Interviewer: Which surface of the target does this antibody cover?

Designer: The target is the thyroglobulin type-1 domain of mouse nidogen-2. The starting Fv lies across a helical face, mainly through its light chain, and across the neighbouring strands and loops through its heavy chain. Every structure and binding outcome we discuss is computed rather than measured.

Interviewer: The target sequence is: RTVCERWRESLLEHYGGTPRDDQYVPQCDDLGHFIPLQCHGKSDFCWCVDKDGRELQGTRSQPGTRPAC

The starting antibody is: VH: QVQLQQSGPRLVRPSQTLSLTCAISGDSISSTSAVWSWIRQSPSRGLEWLGRTYYRSKWYDDYAVSVKSRITVNPDTSRNQFTLQLNSVTPEDTALYYCARSGPSTVLTASGFDYWGQGTLVTVSS VL: QSALTQPASVSGSPGQSITISCTGTSSDIDFFNDFSWYQQHPDKAPKVLLYEVSKRPSGVSSRFSGSKSGNTASLTISGLQAEDQADYHCSSPELVIGAVFGGGTKLTVL

Backbone model:
């Protein structure tokens, strides 16, 4: 399993099912890699990530907007 | 410049509630790029993250499993401060308590604590 | 019991370089590829030296550098000075809550 898939699985298990709207669930592509644009809780805000899932500094958007990744 | 100023009692009896306050200057507790945490330090456990509060459209909090049943961290926007309440304390809660801010690198982790309060040594003893 | 392991103590002489390790003890540490380092002088609050493995905040000397290999992060202090005598802590985020800290390393400058 990839880093993104392991992270997603661990978070969902910790949440015990449906995550609350302030809880992050990693978004992985069909190959299990991090999608460059990550969003938190029903798109409250979004940020860009590197290949390891780290937030790129200065990319955190306000709710309702998206950074260019 | 961001500064965190702690206050609260230094002696608490077993079974009582430990309460501490962290006042913020140079930043807003409602900053969407900040996370506000309590961390304690003891000889037996070292540095131990306890909990956090932060604002992203509404207030959120998270607590360490080890204290989750006894802890509350509350923001106070009118005073630009946040508090720690730790219920039912025992001598094992004796520690040096810090408040700290995490920077904007990720809001979902409490890493990169760039500003710390001065510390409050709390003794839990009869 | 910490998920991050540091040596209890290290020592060095002025002008030397020393390295302090911080090793994750579980597979989840590989998942969280993000380490930070803190310096703590006696009776003082910790001060951030490095974040995201190797990035230095403004005002931190370039004598402090960081690296990571596998689940081990390293802090290197070059040109060791008397004022570097302090405790050093590493930290990594936990998956869903907060941070975990290593047990700390006491650096003695001889």
């Amino acid at each position: 399993r990839t880093v993104c898939e392991r992270w997603r699985e661990s978070l969902l298990e910790h949440y015990g099912g449906t995550p609350r709207d302030d809880q992050y669930v990693p978004q992985c592509d069909d190959l299990g890699h991090f999608i460059p644009l990550q969003c938190h809780g029903k798109s409250d805000f979004c940020w860009c990530v590197d290949k390891d899932g780290r937030e790129l500094q200065g990319t955190r958007s306000q709710p309702g907007t998206r950074p260019a990744c | 410049q961001v500064q965190l100023q702690q206050s609260g009692p230094r002696l608490v009896r077993p079974s009582q509630t430990l309460s501490l306050t962290c006042a913020i200057s140079g930043d807003s507790i409602s900053s969407t790029s900040a996370v506000w945490s309590w961390i304690r330090q003891s000889p037996s456990r070292g540095l131990e993250w306890l909990g956090r509060t932060y604002y992203r459209s509404k207030w959120y909090d998270d607590y360490a499993v080890s204290v989750k049943s006894r802890i509350t961290v509350n923001p106070d926007t009118s005073r630009n401060q946040f508090t720690l309440q730790l219920n039912s304390v025992t001598p094992e809660d004796t520690a040096l308590y810090y408040c700290a801010r995490s920077g904007p690198s990720t809001v979902l982790t409490a890493s990169g604590f760039d500003y710390w309060g001065q510390g409050t040594l709390v003794t839990v003893s009869s | 019991q910490s998920a991050l392991t540091q040596p209890a103590s290290v020592s060095g002489s002025p002008g030397q370089s020393i390295t302090i390790s911080c090793t994750g003890t579980s597979s989840d540490i590989d998942f969280f590829n993000d380490f930070s380092w803190y310096q703590q002088h006696p009776d003082k609050a910790p001060k951030v030296l490095l974040y995201e493995v190797s990035k230095r905040p403004s005002g931190v000397s370039s004598r402090f550098s960081g690296s990571k290999s596998g689940n081990t992060a390293s802090l290197t202090i070059s040109g060791l000075q008397a004022e570097d005598q302090a405790d050093y802590h590493c930290s990594s985020p936990e998956l869903v809550i907060g941070a975990v800290f290593g047990g700390g390393t006491k650096l003695t400058v001889l």

Numbering is sequential along each chain. H: and L: mark the heavy and light chains, and target residues have no prefix. What does H:Val107→Ile do?

Designer: It is predicted to be tolerated, without gain, so the parent, meaning the best design so far, stays. The valine in CDR-H3 rests against Phe45. The isoleucine design has no reliably modelled placement, so its contacts are unknown.

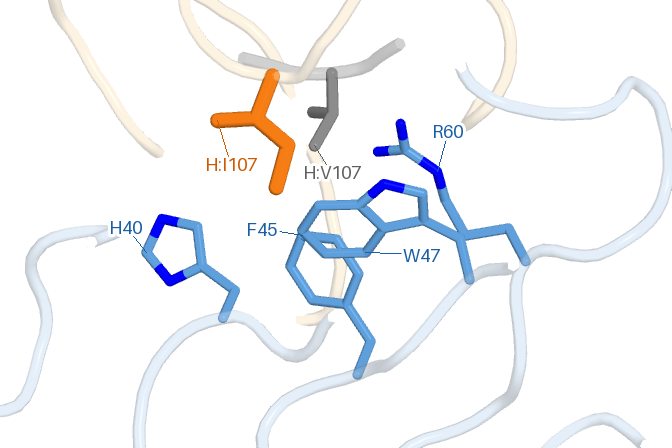
H:Val107→Ile near His40, Phe45, Trp47 and Arg60, with the old side chain gray, the new one orange and target residues blue. The close-ups each come from a single predicted structure, whose polar contacts are dashed; the text counts only contacts that most of the models share.

Interviewer: What about H:Arg56→Tyr + L:Val96→Pro?

Designer: Predicted affinity rises, and this becomes the parent. In CDR-H2, arginine touched Phe45 but sat near the similarly charged Arg60. Tyrosine keeps Phe45, lies against Arg60 and Ser61, and hydrogen-bonds to their backbone. In CDR-L3, proline extends valine's His14 contact to Ser10 and Leu11. The pose shifts, and L:Asp34 gains a salt bridge to Arg54. Less repulsion and better helix coverage may both contribute.

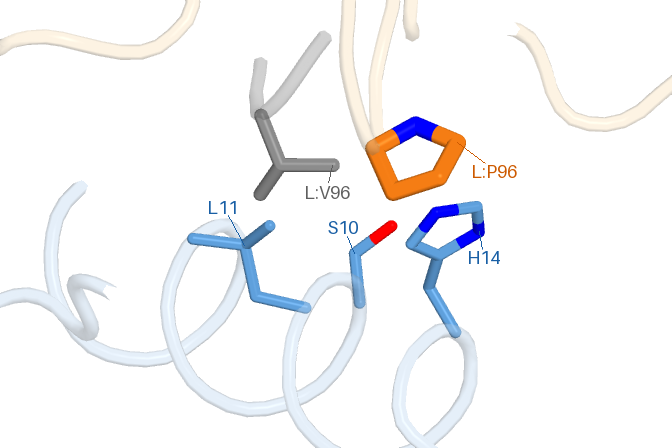
L:Val96→Pro beside Ser10, Leu11 and His14, with the old binder laid onto the new pose.

Interviewer: And H:Tyr56→Ile?

Designer: It underperforms the parent in silico. Isoleucine touches His40 and Phe45 but gives up Arg60 and Ser61. A short hydrophobic side chain apparently cannot replace tyrosine's reach and hydroxyl group.

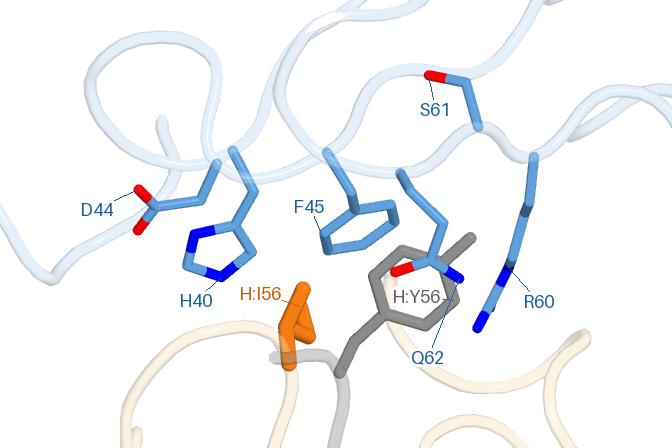
H:Tyr56→Ile among His40, Phe45, Arg60 and Ser61.

Interviewer: How does H:Thr106→Val + H:Val107→Ser + L:Leu95→Asn + L:Ile97→Gln fare?

Designer: It is predicted to be severely damaging. In the parent, H:Thr106 contacts Phe45, Trp47 and Glu55, H:Val107 and L:Leu95 meet Trp7, and L:Ile97 meets His14. Making those hydrophobic helix contacts polar may be costly, but there is no trustworthy new pose to check.

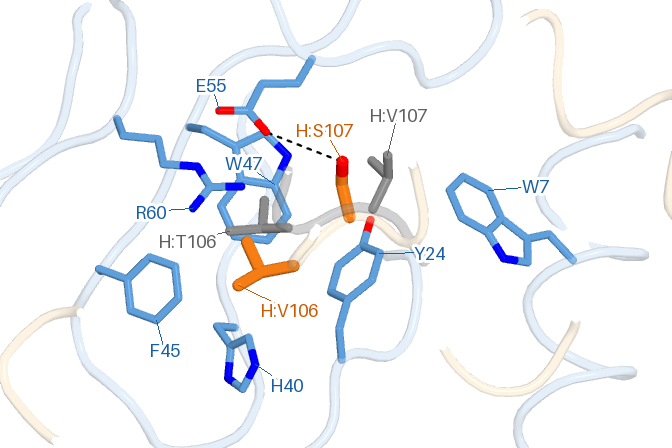
H:Thr106→Val + H:Val107→Ser near Trp7, Phe45, Trp47 and Glu55.

Interviewer: What happens with L:Glu52→Gln + L:Ile97→Val?

Designer: The design is predicted to bind more weakly. Either CDR-L2 residue only grazes Arg54, and valine still reaches His14. Elsewhere, the salt bridge from L:Asp34 to Arg54 disappears, though the local contacts explain little.

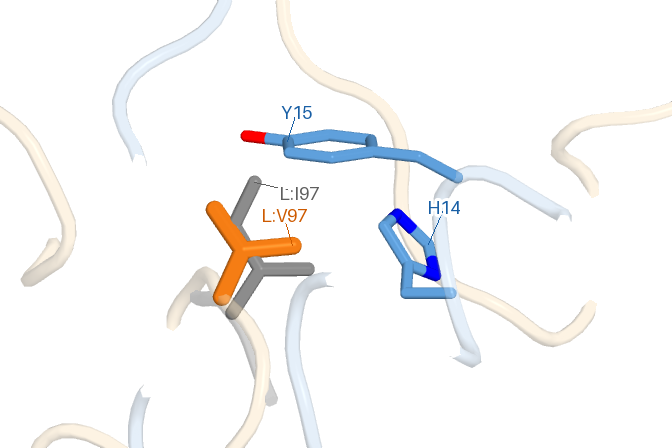
L:Ile97→Val beside His14 and Tyr15.

Interviewer: And H:Tyr60→Ser + H:Leu108→Phe + L:Phe31→Leu + L:Phe32→Val?

Designer: Predicted affinity is about level, so the parent stays. Serine loses tyrosine's Phe45 contact but hydrogen-bonds to His40 and the Asp22 backbone. H:Phe108 meets Trp7, Gly53 and Arg54, where leucine had only marginal contacts. In CDR-L1, L:Leu31 keeps Arg6 but loses Val3 and Trp7, while L:Val32 retains Trp7. Gains and losses may cancel.

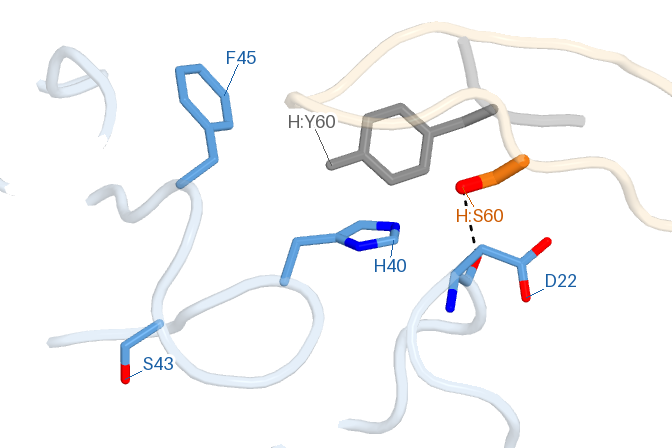
H:Tyr60→Ser with Asp22, His40, Ser43 and Phe45.

Interviewer: What of H:Tyr56→Glu + H:Thr106→Arg + L:Phe32→Pro + L:Asn33→Gln?

Designer: Together they are expected to hurt. Glutamate forms a salt bridge with Arg60 but loses Ser61. Arginine lies against Arg54 and Glu55, abandoning threonine's Phe45 and Trp47 contacts. Proline trades Trp7 for Val3 and Asp52, and glutamine loses a backbone hydrogen bond to Arg54. The new charge pair seemingly cannot offset the lost packing.

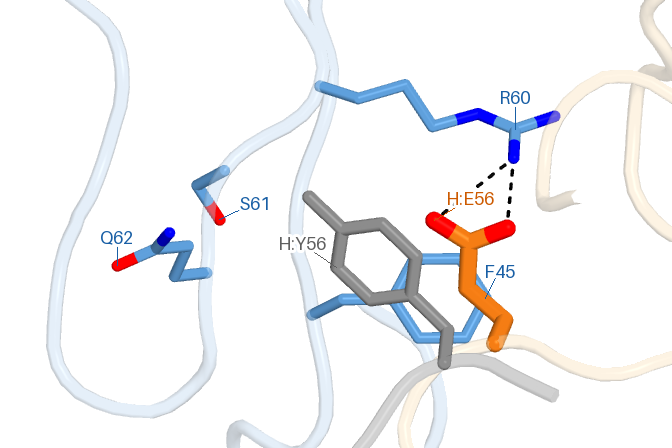
H:Tyr56→Glu near Phe45, Arg60 and Ser61.

Interviewer: How about H:Asp61→Trp + L:Ile97→Ser?

Designer: Predicted affinity falls. Aspartate brushed Arg20 and isoleucine rested on His14, whereas neither replacement holds a steady contact, and the pose shifts. Uncovering His14 is a plausible cost, although the substitutions cannot be separated.

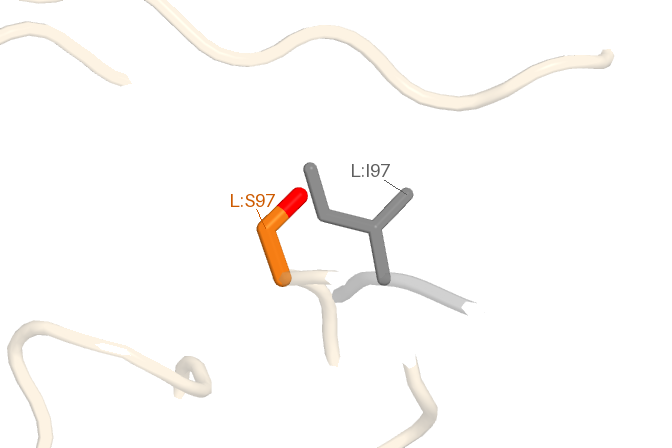
L:Ile97→Ser, with the old binder laid onto the new pose and no target residue close enough to draw.

Interviewer: And H:Thr106→Trp + L:Phe31→Ile?

Designer: The pair is predicted to be tolerated, but is not carried forward. Tryptophan keeps Trp47 and adds Arg60, losing Phe45 and the backbone bond to Glu55. Isoleucine keeps Val3 and Arg6 but loses Trp7. This part of CDR-H3 appears to have room for bulk.

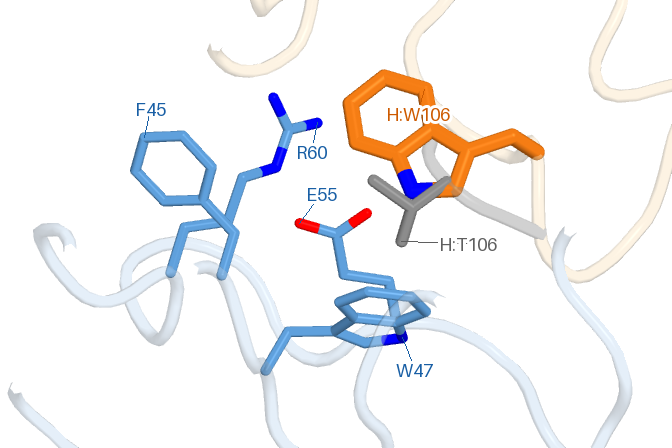
H:Thr106→Trp among Phe45, Trp47, Glu55 and Arg60.

Interviewer: What does L:Asp34→Gln do alone?

Designer: It leaves predicted binding about the same, and the parent stays. The salt bridge with Arg54 gives way to a glancing contact, while H:Thr106 picks up Arg54. That bridge therefore looks dispensable.

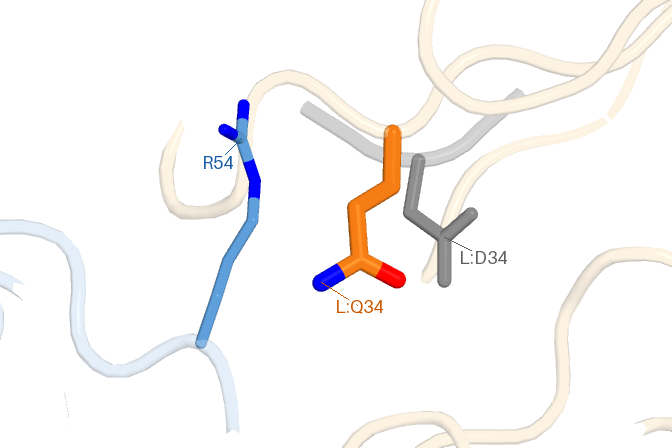
L:Asp34→Gln beside Arg54.

Interviewer: And H:Ser105→Asp?

Designer: This design outperforms the parent in silico and replaces it. Both residues in CDR-H3 merely skim Glu55 and Arg60, but the neighbouring H:Pro104 gains a backbone hydrogen bond to Arg60, and L:Leu95 reaches Arg6. Negative charge may help settle the loop near Arg60, although no salt bridge appears there.

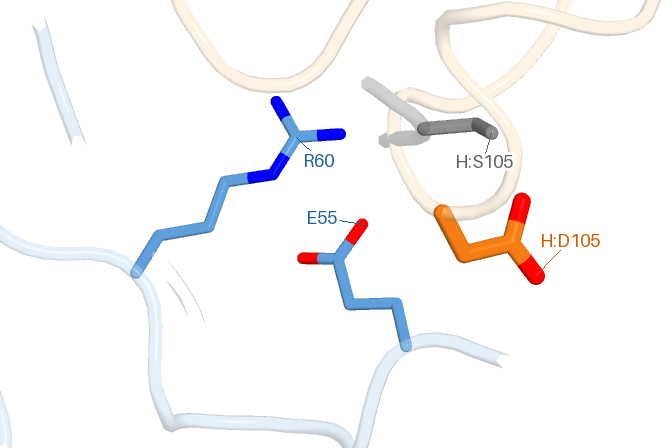
H:Ser105→Asp near Glu55 and Arg60.

Interviewer: What follows from H:Asp105→Met?

Designer: It is predicted to be damaging. Methionine only grazes Arg54 and Glu55. In CDR-H2, H:Lys58 loses its salt bridge to Asp44, and H:Tyr60 its hydrogen bond to the same residue. A long, uncharged side chain may gain little here while disturbing contacts farther away.

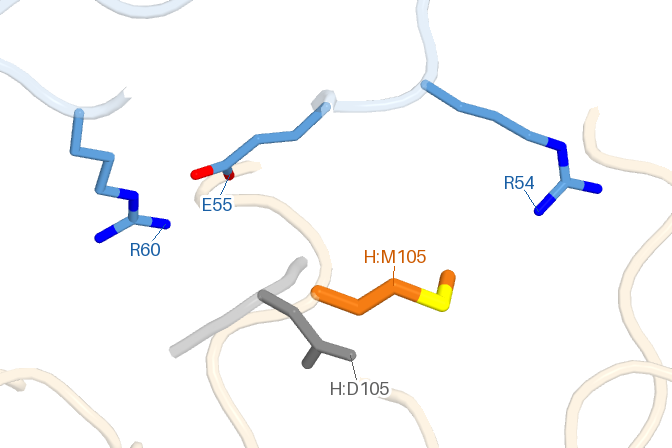
H:Asp105→Met with Arg54, Glu55 and Arg60.

Interviewer: How does H:Pro104→Thr + H:Thr109→Val compare?

Designer: It underperforms in silico. H:Thr104 preserves the backbone bond to Arg60, and H:Val109 reaches Trp7 from a position that had no steady contact. However, the CDR-H2 bonds to Asp44 vanish and H:Tyr56 leaves Arg60, which may outweigh that gain.

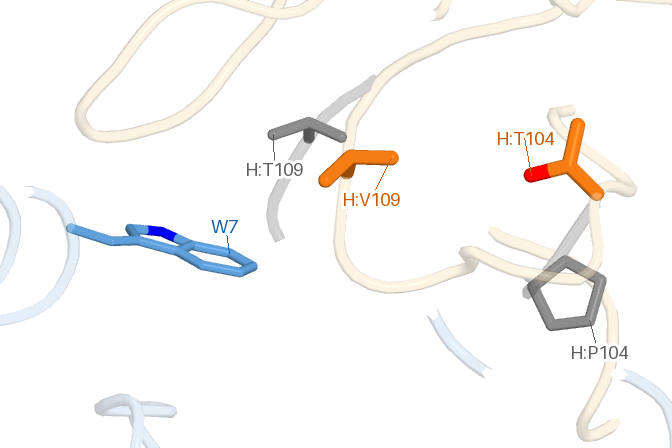
H:Pro104→Thr + H:Thr109→Val with Trp7, the old binder laid onto the new pose.

Interviewer: What about H:Tyr56→Ile on this parent?

Designer: Predicted affinity falls sharply. Tyrosine spanned Phe45, Arg60 and Ser61, while isoleucine retains only Phe45, and the nearby bonds to Asp44 are lost. Seeing this substitution lose on both parents supports a preference for tyrosine.

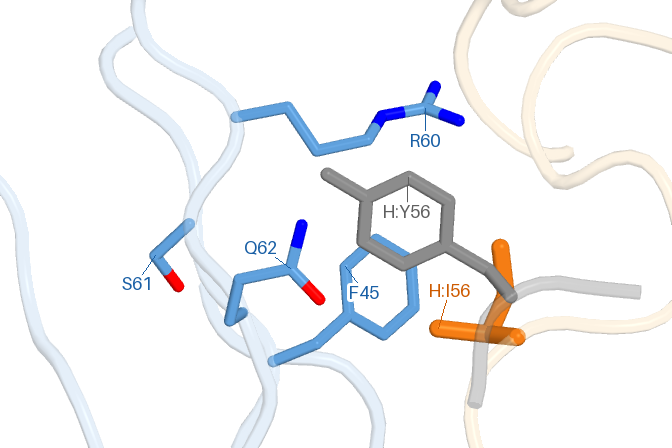
H:Tyr56→Ile beside Phe45, Arg60, Ser61 and Gln62.

Interviewer: And H:Leu108→Val + H:Thr109→Val + L:Asp34→Tyr + L:Glu94→Asp?

Designer: The combination is predicted to be advantageous and becomes the parent. None of the replaced residues had a steady target contact in the previous parent. Afterwards only H:Val108 does, against Trp7, while L:Leu95 loses Arg6. The new hydrophobic contact could help, but so could indirect effects on loop shape, so no single substitution earns the credit.

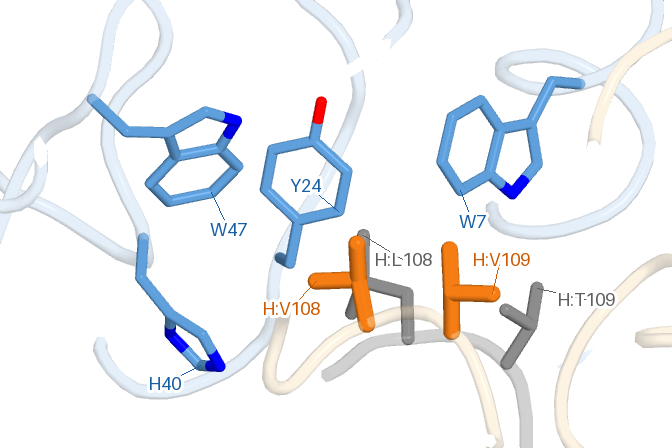
H:Leu108→Val + H:Thr109→Val near Trp7, Tyr24, His40 and Trp47.

Interviewer: What happens with H:Pro104→Leu + H:Asp105→Pro?

Designer: The design is predicted to bind more weakly. Both parent residues hydrogen-bond to Arg60 through the backbone. Leucine now just brushes Arg60, and proline Glu55. Moving the proline probably reshapes the loop that presents those bonds.

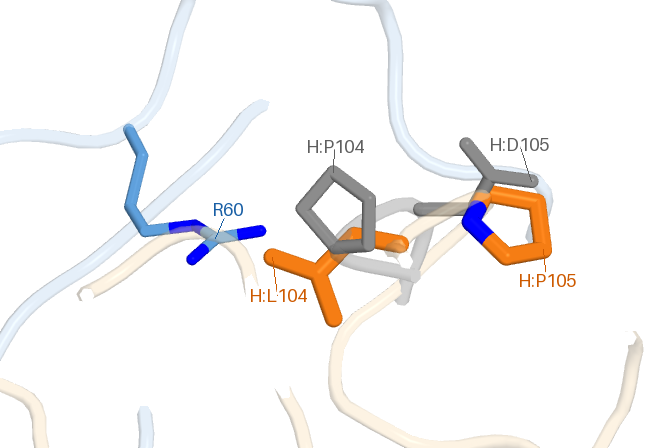
H:Pro104→Leu + H:Asp105→Pro beside Arg60, with the old binder laid onto the new pose.

Interviewer: And H:Tyr56→Leu + H:Asp105→Pro + H:Val107→Ile + H:Val108→Leu?

Designer: That set is expected to hurt badly. H:Leu56 keeps Phe45 but trades Arg60 for His40, and H:Leu108 leaves Trp7 for Tyr24 and His40. H:Pro105 keeps the backbone bond to Arg60, and H:Ile107, where valine only skimmed His40, meets Trp7, Tyr24, Val49 and Gly53. The added packing apparently cannot make up for losing the tyrosine and, again, the bonds to Asp44.

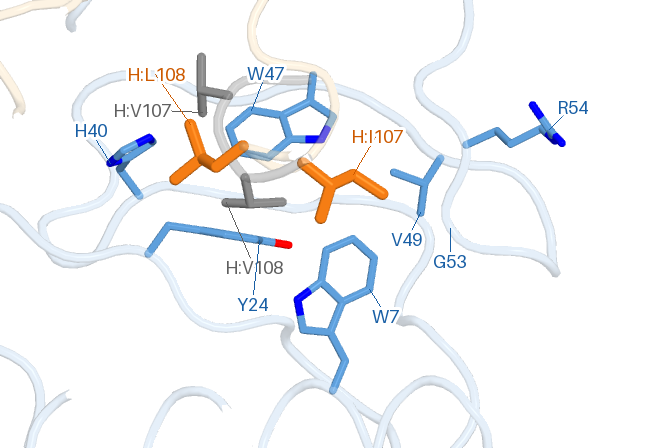
H:Val107→Ile + H:Val108→Leu among Trp7, Tyr24, His40 and Val49, with the old binder laid onto the new pose.

Interviewer: What does H:Pro104→Thr do alone?

Designer: It is predicted to be tolerated, and the parent stays. Threonine keeps the backbone bond to Arg60 and adds further hydrogen bonding there, without evident benefit. Proline itself seems unnecessary in this parent.

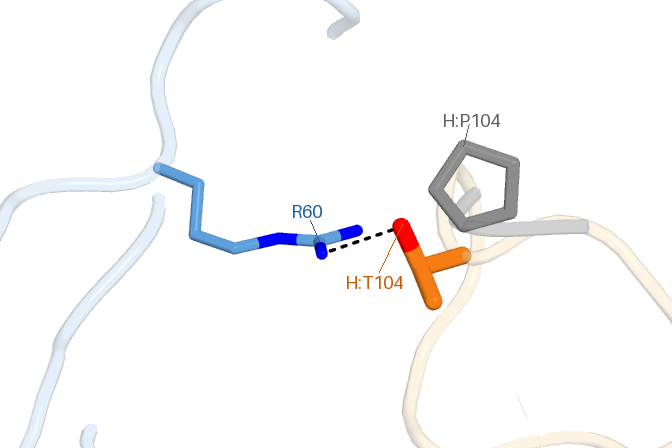
H:Pro104→Thr beside Arg60.

Interviewer: Which design is best overall?

Designer: The one carrying H:Arg56→Tyr + H:Ser105→Asp + H:Leu108→Val + H:Thr109→Val + L:Asp34→Tyr + L:Glu94→Asp + L:Val96→Pro. It is predicted to bind far more tightly than the start, with moderate confidence in the modelled interface.

Its sequence is: VH: QVQLQQSGPRLVRPSQTLSLTCAISGDSISSTSAVWSWIRQSPSRGLEWLGRTYYYSKWYDDYAVSVKSRITVNPDTSRNQFTLQLNSVTPEDTALYYCARSGPDTVVVASGFDYWGQGTLVTVSS VL: QSALTQPASVSGSPGQSITISCTGTSSDIDFFNYFSWYQQHPDKAPKVLLYEVSKRPSGVSSRFSGSKSGNTASLTISGLQAEDQADYHCSSPDLPIGAVFGGGTKLTVL

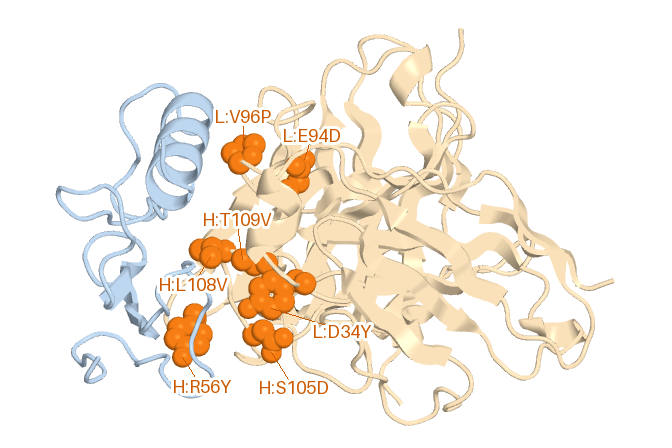
The whole final complex, with the target pale blue, the binder pale orange and side chains that differ from the start as orange spheres.

Interviewer: So what does this target want from a binder?

Designer: On the helix, the predictions favor hydrophobic cover. L:Phe31, L:Phe32, L:Leu95 and H:Val108 surround Trp7, while L:Pro96 and L:Ile97 cover His14 alongside heavy-chain framework residues. The evidence for these particular side chains comes from combined substitutions.

Across Phe45 and Arg60, they favor tyrosine at H:56, the clearest individual preference. Beside it, H:Lys58 and H:Tyr60 supply a positive charge and a hydroxyl for Asp44, bonds that several underperforming designs lose. Near Arg60, they favor aspartate over serine or methionine at H:105, and a residue at H:104, proline or threonine, that preserves backbone hydrogen bonding.

They argue against aliphatic replacements at H:56, polar replacements for the hydrophobic CDR-L3 residues, and extra CDR-H3 packing that comes at the expense of the CDR-H2 contacts.